Client: My target is the RNase H type-2 domain of Bacillus anthracis ribonuclease HIII: MSIVGSDEVGTGDFFGPMTVVAVYVDAKQIPLLKELGVKDSKNLNDEQITAIAKQLLHVVPYSSLVLHNEKYNELFDKGNNQGKLKALLHNKAITNLLAKIAPTKPEGVLIDQFTQPDTYYKYLAKQKQVQRENVYFATKGESVHLAVAAASILARYSFVKQFNELSKKAGMPLPKGAGKQVDIAAAKLIQKLGKERLPEFVKLHFANTEKAFRLLK

My starting design is an 84-residue minibinder: MIEVKLDEETKQAVREALEEAKAKTGEELALAFAAAFIRRNAAKQKYDYLDNDSPKPGSINYAFFELGPKGLSEVQKAFVKQVE

Folding the sequences together gives this model.
């Protein structure tokens, strides 16, 4: 069975972008993917992800999207939410990939589930191109099919690359996640670069924005 | 099926990949060779970005991926002839 799998990374991180990747895999290609080390990415560290991803970049058909912080914040100011942004990015990555592999047509599209399917399509109501045929949703999609595992690995690799570029731009290390260390780093960033540049590095709607300003009082 | 003239740098990657996979036979050999070759070929690439640089139909790496184990055995044999 030939599958397009898609996944997203970065939705829980205060610093950094949101990344989405879609990957095409046919059943006969599964043995090679396993030989290259593709598996559920949850137990892989950033170094392992990078090593596998560098091989996959030259092997699998994929489509990659990055929603950078400034555009992310602009879209939130216009009334979007994370669920809608995920739906827009998944659909766009999938439709881009389908165009790239044409006339090959996958037998299914598997999206790592982040919302109810009805809500996913409601979010896409105004889009001109929506992939509706043979679309399936599964939680823990990496465990269901290696196409989603490959998408997860590539999306995380993209996130790590973009995150490293942001750390260089900030001139200081940036922590991942949304915990207490993130508040401290954001406060330091504001002192270093000014509050006007904060939207370049963070998802402003996170509670961490207010927490960082409180630390500066 | 795949008729590719290999340059000397690529022939060396083939020799190294065959050496890594030599203890295996049949389809396992083809898979181990393909993986070893892809690792070496990817290590020689000077770029590692995602946008629109995914393999296209017709590239050698995509051809490897598309062939599956049986087709990889044919490619492995053809590449052996070029490095003898």

Where does it sit?

Consultant: Binder helix 2 lies against target Leu32, Leu36, Gln55 and Val59. The following loop reaches target Leu57, Tyr62 and Tyr157, and helix 3 meets target Gln29, His58 and Pro61. All structures and binding changes here are computed predictions, not measurements.

Client: Round 1 is Y49P. Binder Tyr49 hydrogen-bonds through its backbone to target Tyr62. Does the variant retain, exceed or fall short of the starting design's predicted binding?

Consultant: It probably falls short, so the start remains our baseline. Pro49 touches target Leu57 and Tyr157, but the hydrogen bond disappears, and binder Leu50 leaves target Leu57, Tyr62 and Tyr157. Proline may be displacing its neighbour.

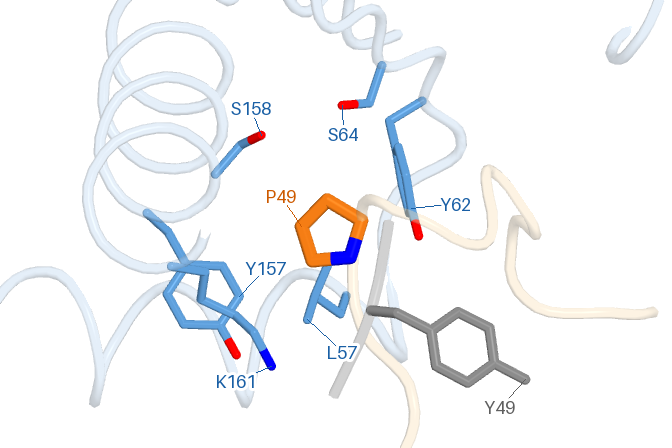
Y49P, with the old side chain gray, the new one orange, and target Leu57, Tyr62 and Tyr157 blue. Only one of the repeated predictions is pictured each time, with dashes for its possible hydrogen bonds; the text counts only contacts that most of the models share.

Client: Round 2 is Y49P/N61R, also replacing binder Asn61, which rests against target His58. What happens to affinity?

Consultant: Predicted affinity rises, and this becomes the baseline. Arg61 hydrogen-bonds to the backbone of target Leu57, while Pro49 meets target Leu57, Tyr157 and Ser158. Since proline alone probably hurts, arginine likely supplies the gain, perhaps by reaching a backbone too distant for asparagine.

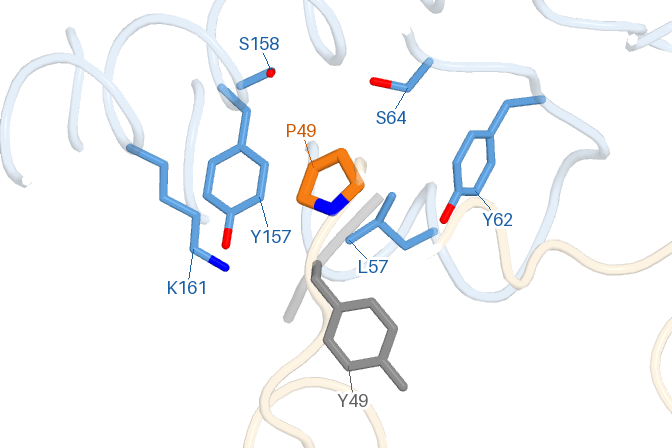
Y49P beside target Leu57, Tyr157 and Ser158.

Client: In round 3, does L50F/P55Y push affinity up or down? Binder Leu50 now touches target Val66, and Pro55 lies along target His58, Val59 and Val60.

Consultant: Up, in the prediction, and both carry forward. The binder shifts, setting Phe50 among target Leu57, Tyr62, Ser64, Tyr157 and Ser158, and Tyr55 against target Pro61 and Lys100. Covering these partly nonpolar surfaces may help, though neither substitution can take sole credit.

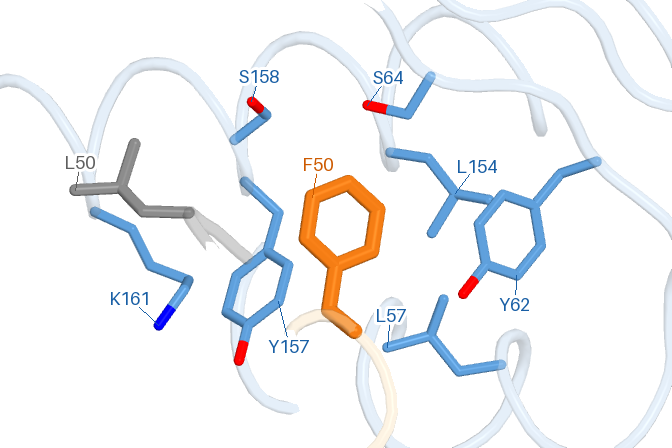
L50F near target Leu57, Tyr62 and Tyr157, with the old binder laid onto the new pose.

Client: Round 4 is N41Y, in helix 2, where Asn41 only grazes target His58. Is it likely to hurt?

Consultant: No, it is predicted to help, and it joins the baseline. Tyr41 rests against that histidine, plausibly because an aromatic ring offers more reach and surface than a short amide.

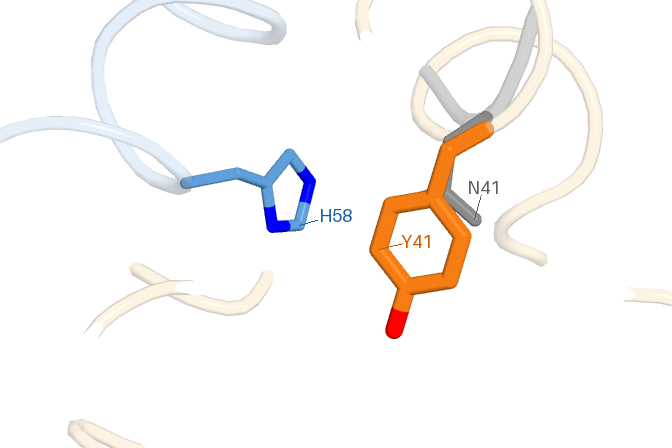
N41Y beside target His58.

Client: Round 5 is L31M/F50M/F64H. Binder Leu31 touches target Pro31 and Leu32, and Phe50 occupies the patch around target Tyr157. In helix 3, Phe64 covers target Leu32 and Val59, its backbone bonding to Gln29. How well does this variant bind?

Consultant: Far less well, by prediction, so the baseline stays. Met31 meets target Glu35 and Met50 keeps roughly the same patch, but His64 has no stable contact. Losing a hydrophobic ring there is a plausible cause, although the three substitutions aren't separated.

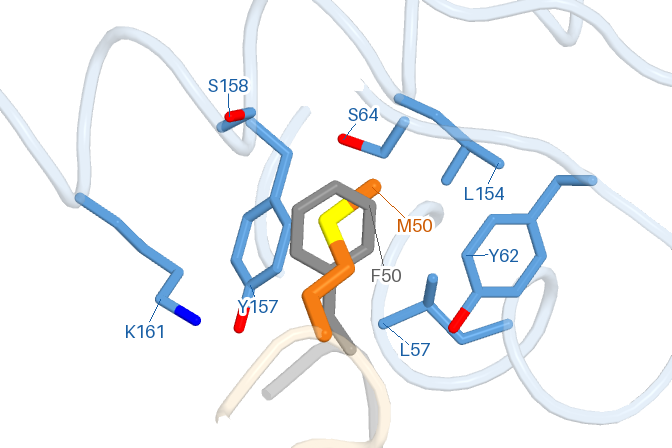
F50M among target Leu57, Tyr62, Leu154 and Tyr157.

Client: Round 6 is A42S/D53S. Binder Ala42 touches target Gln55, while loop residue Asp53 hydrogen-bonds to target Tyr62 and forms a salt bridge with Lys100. Does this match, exceed or fall short of the baseline?

Consultant: It roughly matches its predicted binding and isn't adopted. Ser42 still touches target Gln55, and Ser53 touches target Tyr62 without either polar bond. That suggests the salt bridge is dispensable.

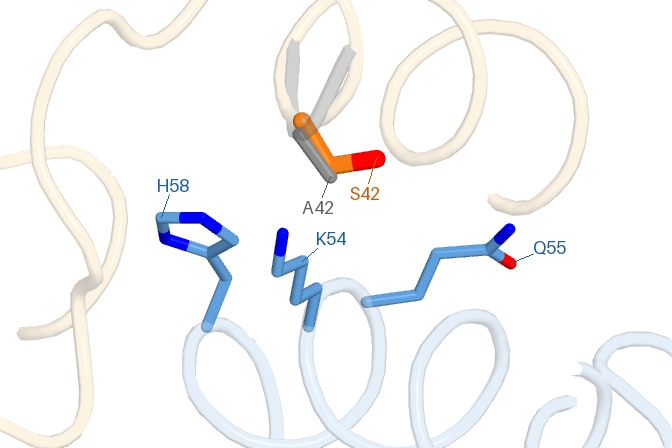
A42S near target Lys54, Gln55 and His58.

Client: Round 7 is I38L, where helix 2 meets target Leu36, Gln55 and Val59. What happens to affinity?

Consultant: Modelled affinity holds steady, and Ile38 stays. Leucine keeps those partners and adds target Leu32, so either branched side chain seems to suit this largely hydrophobic surface.

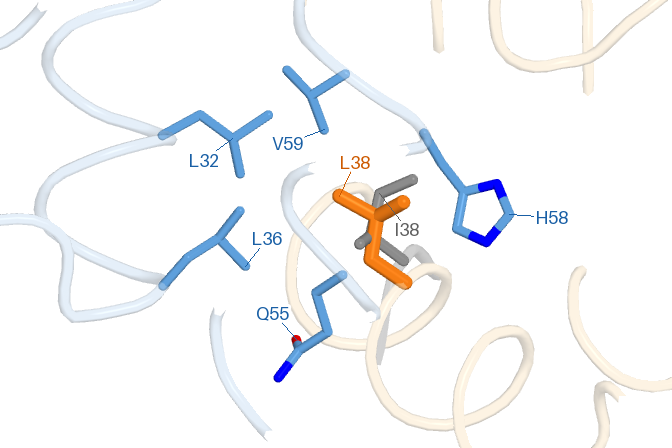
I38L among target Leu32, Leu36, Gln55 and Val59.

Client: Round 8 is F50L, removing the ring that lies against target Leu57, Tyr62, Ser64, Tyr157 and Ser158. Up or down?

Consultant: Neither, the prediction suggests, so the baseline keeps Phe50. Leucine holds all those partners except Ser64. The ring appears unnecessary here, which hints that the gain in round 3 owes something to position 55 or the shifted pose.

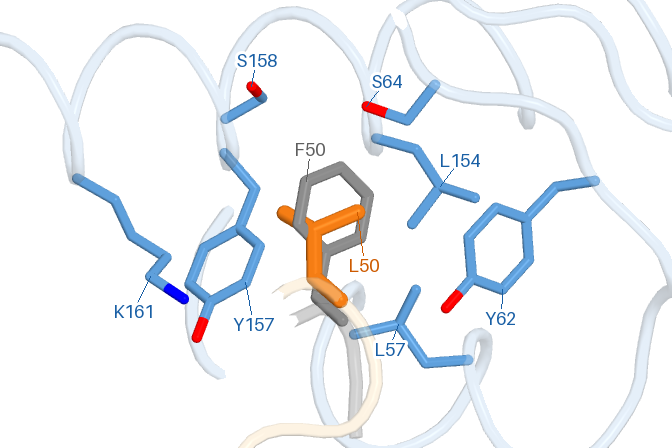
F50L near target Leu57, Tyr62, Ser64 and Tyr157.

Client: Round 9 is P49L/D53L/F64Q. Binder Pro49 contacts target Leu57, His58 and Tyr62, Asp53 bonds to target Tyr62 and Lys100, and Phe64 covers target Leu32 and Val59. Is this likely to hurt?

Consultant: Yes, predicted binding drops sharply, and none is kept. The binder shifts, with Leu49 finding no lasting partner and Leu53 touching target Leu57 and Tyr62. Gln64 bonds to the backbone of target His58 and keeps Val59, but loses Leu32. As in round 5, a large loss accompanies replacing Phe64, which implicates it without isolating it.

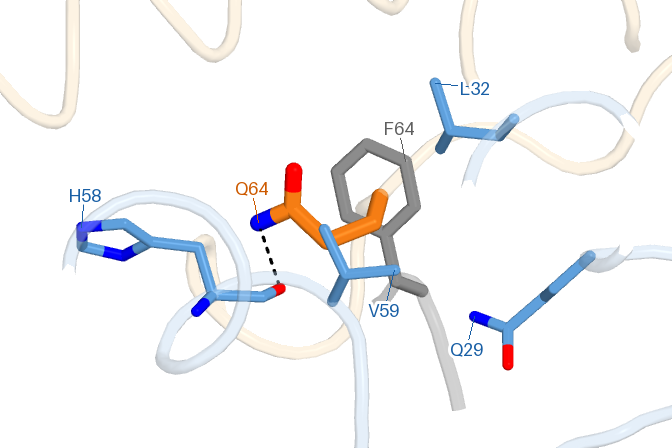
F64Q near target Gln29, Leu32, His58 and Val59.

Client: Round 10 is F65Y/P69H, in helix 3. Phe65 touches target Tyr24, Pro61, Ile101 and Thr104, and Pro69 touches target Asp26. How well does this bind?

Consultant: About as well as before, by prediction, so the baseline stands. Tyr65 adds hydrogen bonds to target Thr104 and the Ile101 backbone, while His69 still meets target Asp26. The new bonds may only repay the cost of taking a hydroxyl out of water.

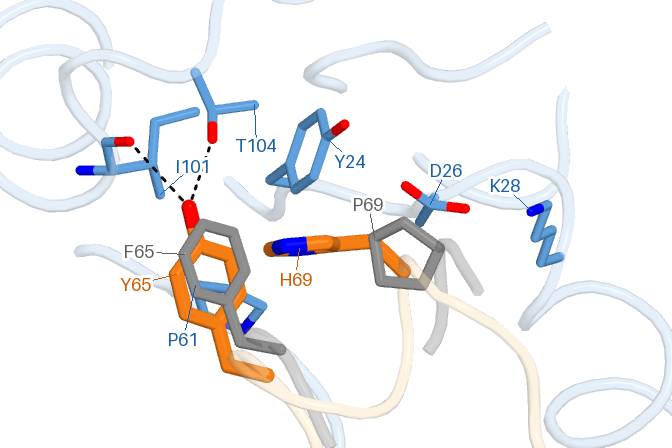
F65Y/P69H near target Tyr24, Asp26, Ile101 and Thr104.

Client: Round 11 is E28G/F50L/R61Q. Glu28, in binder helix 2, has no stable target contact, and Phe50 sits in the patch around target Tyr157. Arg61 bonds to the backbone of target Leu57 and touches His58, Val60 and Tyr62. Does this retain, exceed or fall short of baseline binding?

Consultant: It slightly exceeds it in the prediction, and all three carry forward. Gly28 remains without a partner, and Leu50 keeps target Leu57, Tyr157 and Ser158. Gln61 bonds to the backbones of target Leu57 and Val60, and through its own backbone to that of His58. With F50L neutral alone, those bonds may explain the small gain, though glycine could contribute.

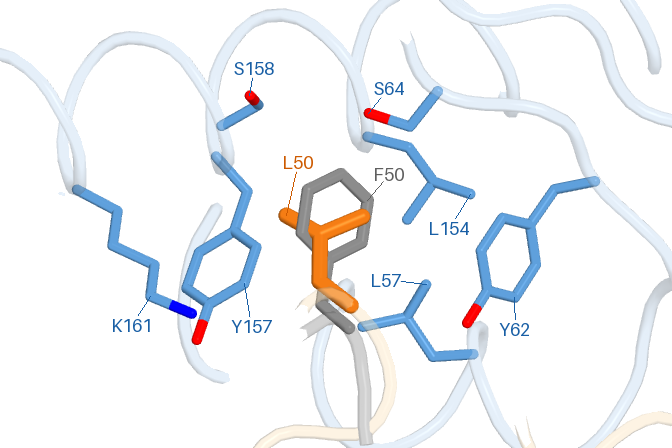
F50L beside target Leu57, Tyr157 and Ser158.

Client: Round 12 is G68Q/P69Y. Binder Gly68 just brushes target Asp26, Lys28 and Gln29, and Pro69 rests on target Asp26. What happens to affinity?

Consultant: Computed affinity falls, so neither is kept. Gln68 touches target Asp26 and Gln29, and Tyr69 hydrogen-bonds to target Tyr24 and Lys28. However, binder Gln61 and Phe64 lose their bonds to target Leu57 and Gln29, respectively. The extra bulk may unsettle helix 3.

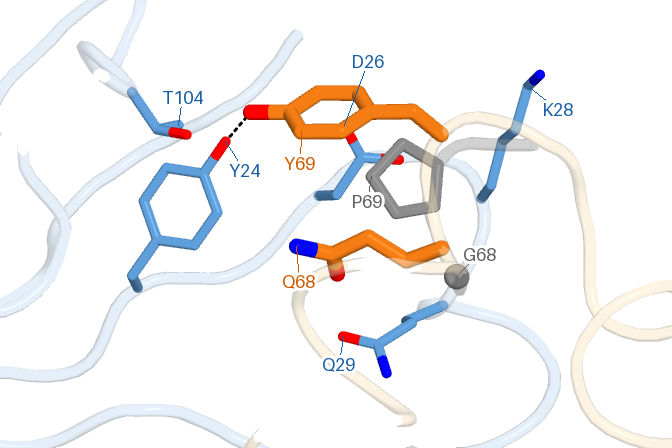
G68Q/P69Y near target Tyr24, Asp26, Lys28 and Gln29.

Client: Round 13 is Y55L, where the binder loop touches target Pro61 and Lys100. Does affinity go up or down?

Consultant: Up, as modelled, making this the baseline. Leu55 keeps both partners. Binder Leu50 gains target Ser64 and Leu154, and binder Asp51 makes a backbone bond to target Tyr62, although binder Asp48 releases target Tyr157 and Lys161. The smaller side chain may let the loop settle better.

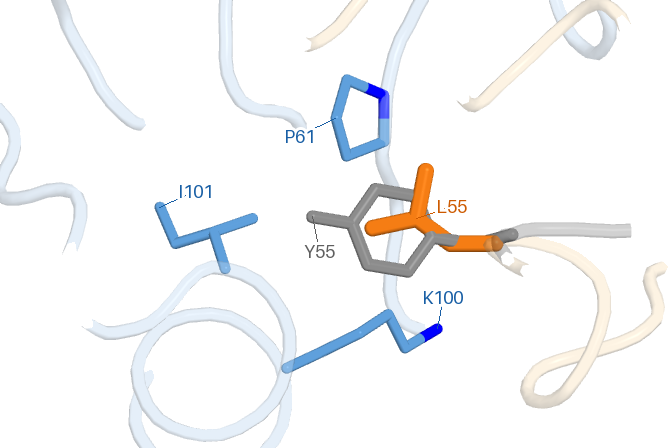
Y55L beside target Pro61, Lys100 and Ile101.

Client: Round 14 is D51Y/N52E. Binder Asp51 has that backbone bond, while Asn52 touches target Ser63 and hydrogen-bonds to Ser64 and Lys100. Is this likely to hurt?

Consultant: No, the predicted interaction stays about the same, and the baseline is unchanged. Tyr51 touches target Val66 and hydrogen-bonds to Ser158 and Gln162, but Glu52 merely skims target Tyr62, and binder Leu50 loses some packing. Gains and losses may cancel.

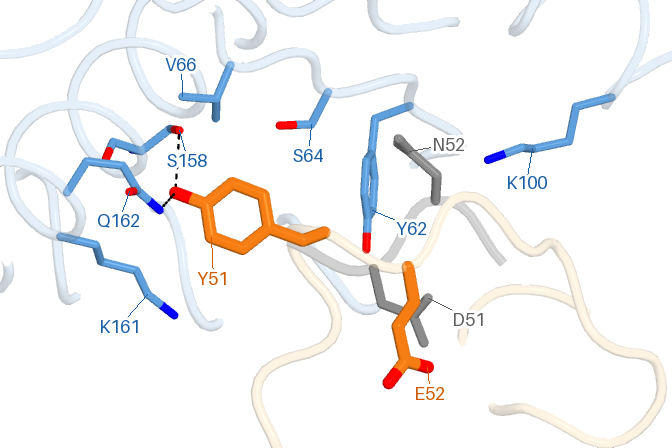
D51Y/N52E near target Tyr62, Val66, Ser158 and Gln162.

Client: Which design ranks best overall?

Consultant: The one from round 13, with a confidently modelled interface and far better predicted binding than the start. It carries E28G/N41Y/Y49P/P55L/N61Q: MIEVKLDEETKQAVREALEEAKAKTGEGLALAFAAAFIRRYAAKQKYDPLDNDSLKPGSIQYAFFELGPKGLSEVQKAFVKQVE

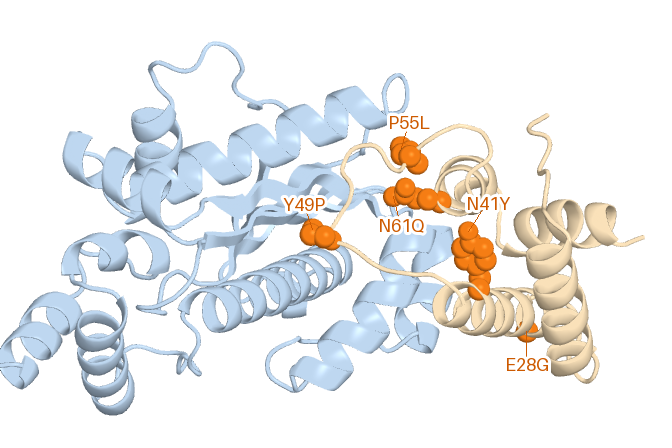
The final complex, with the target pale blue, the binder pale orange and side chains that differ from the start as orange spheres.

Client: What does this target want from a binder?

Consultant: The predictions favor hydrophobic coverage supported by hydrogen bonds to the target's backbone. On binder helix 2, that means isoleucine or leucine at 38, against target Leu36 and Val59, and tyrosine at 41, against target His58. In the loop, they favor leucine or phenylalanine at 50, near target Leu57 and Tyr157, and leucine over tyrosine at 55. On helix 3, they favor a long hydrogen-bond donor at 61, glutamine or arginine, with phenylalanine at 64 over target Leu32 and Val59. Either phenylalanine or tyrosine serves at 65.

They caution against polar replacements for binder Phe64 and against enlarging 68 and 69 together, though both warnings rest on combined substitutions. Proline at 49 is probably unhelpful alone, despite being carried along. Avoid trading established contacts for extra hydrogen bonds, since those bonds often bring no predicted gain.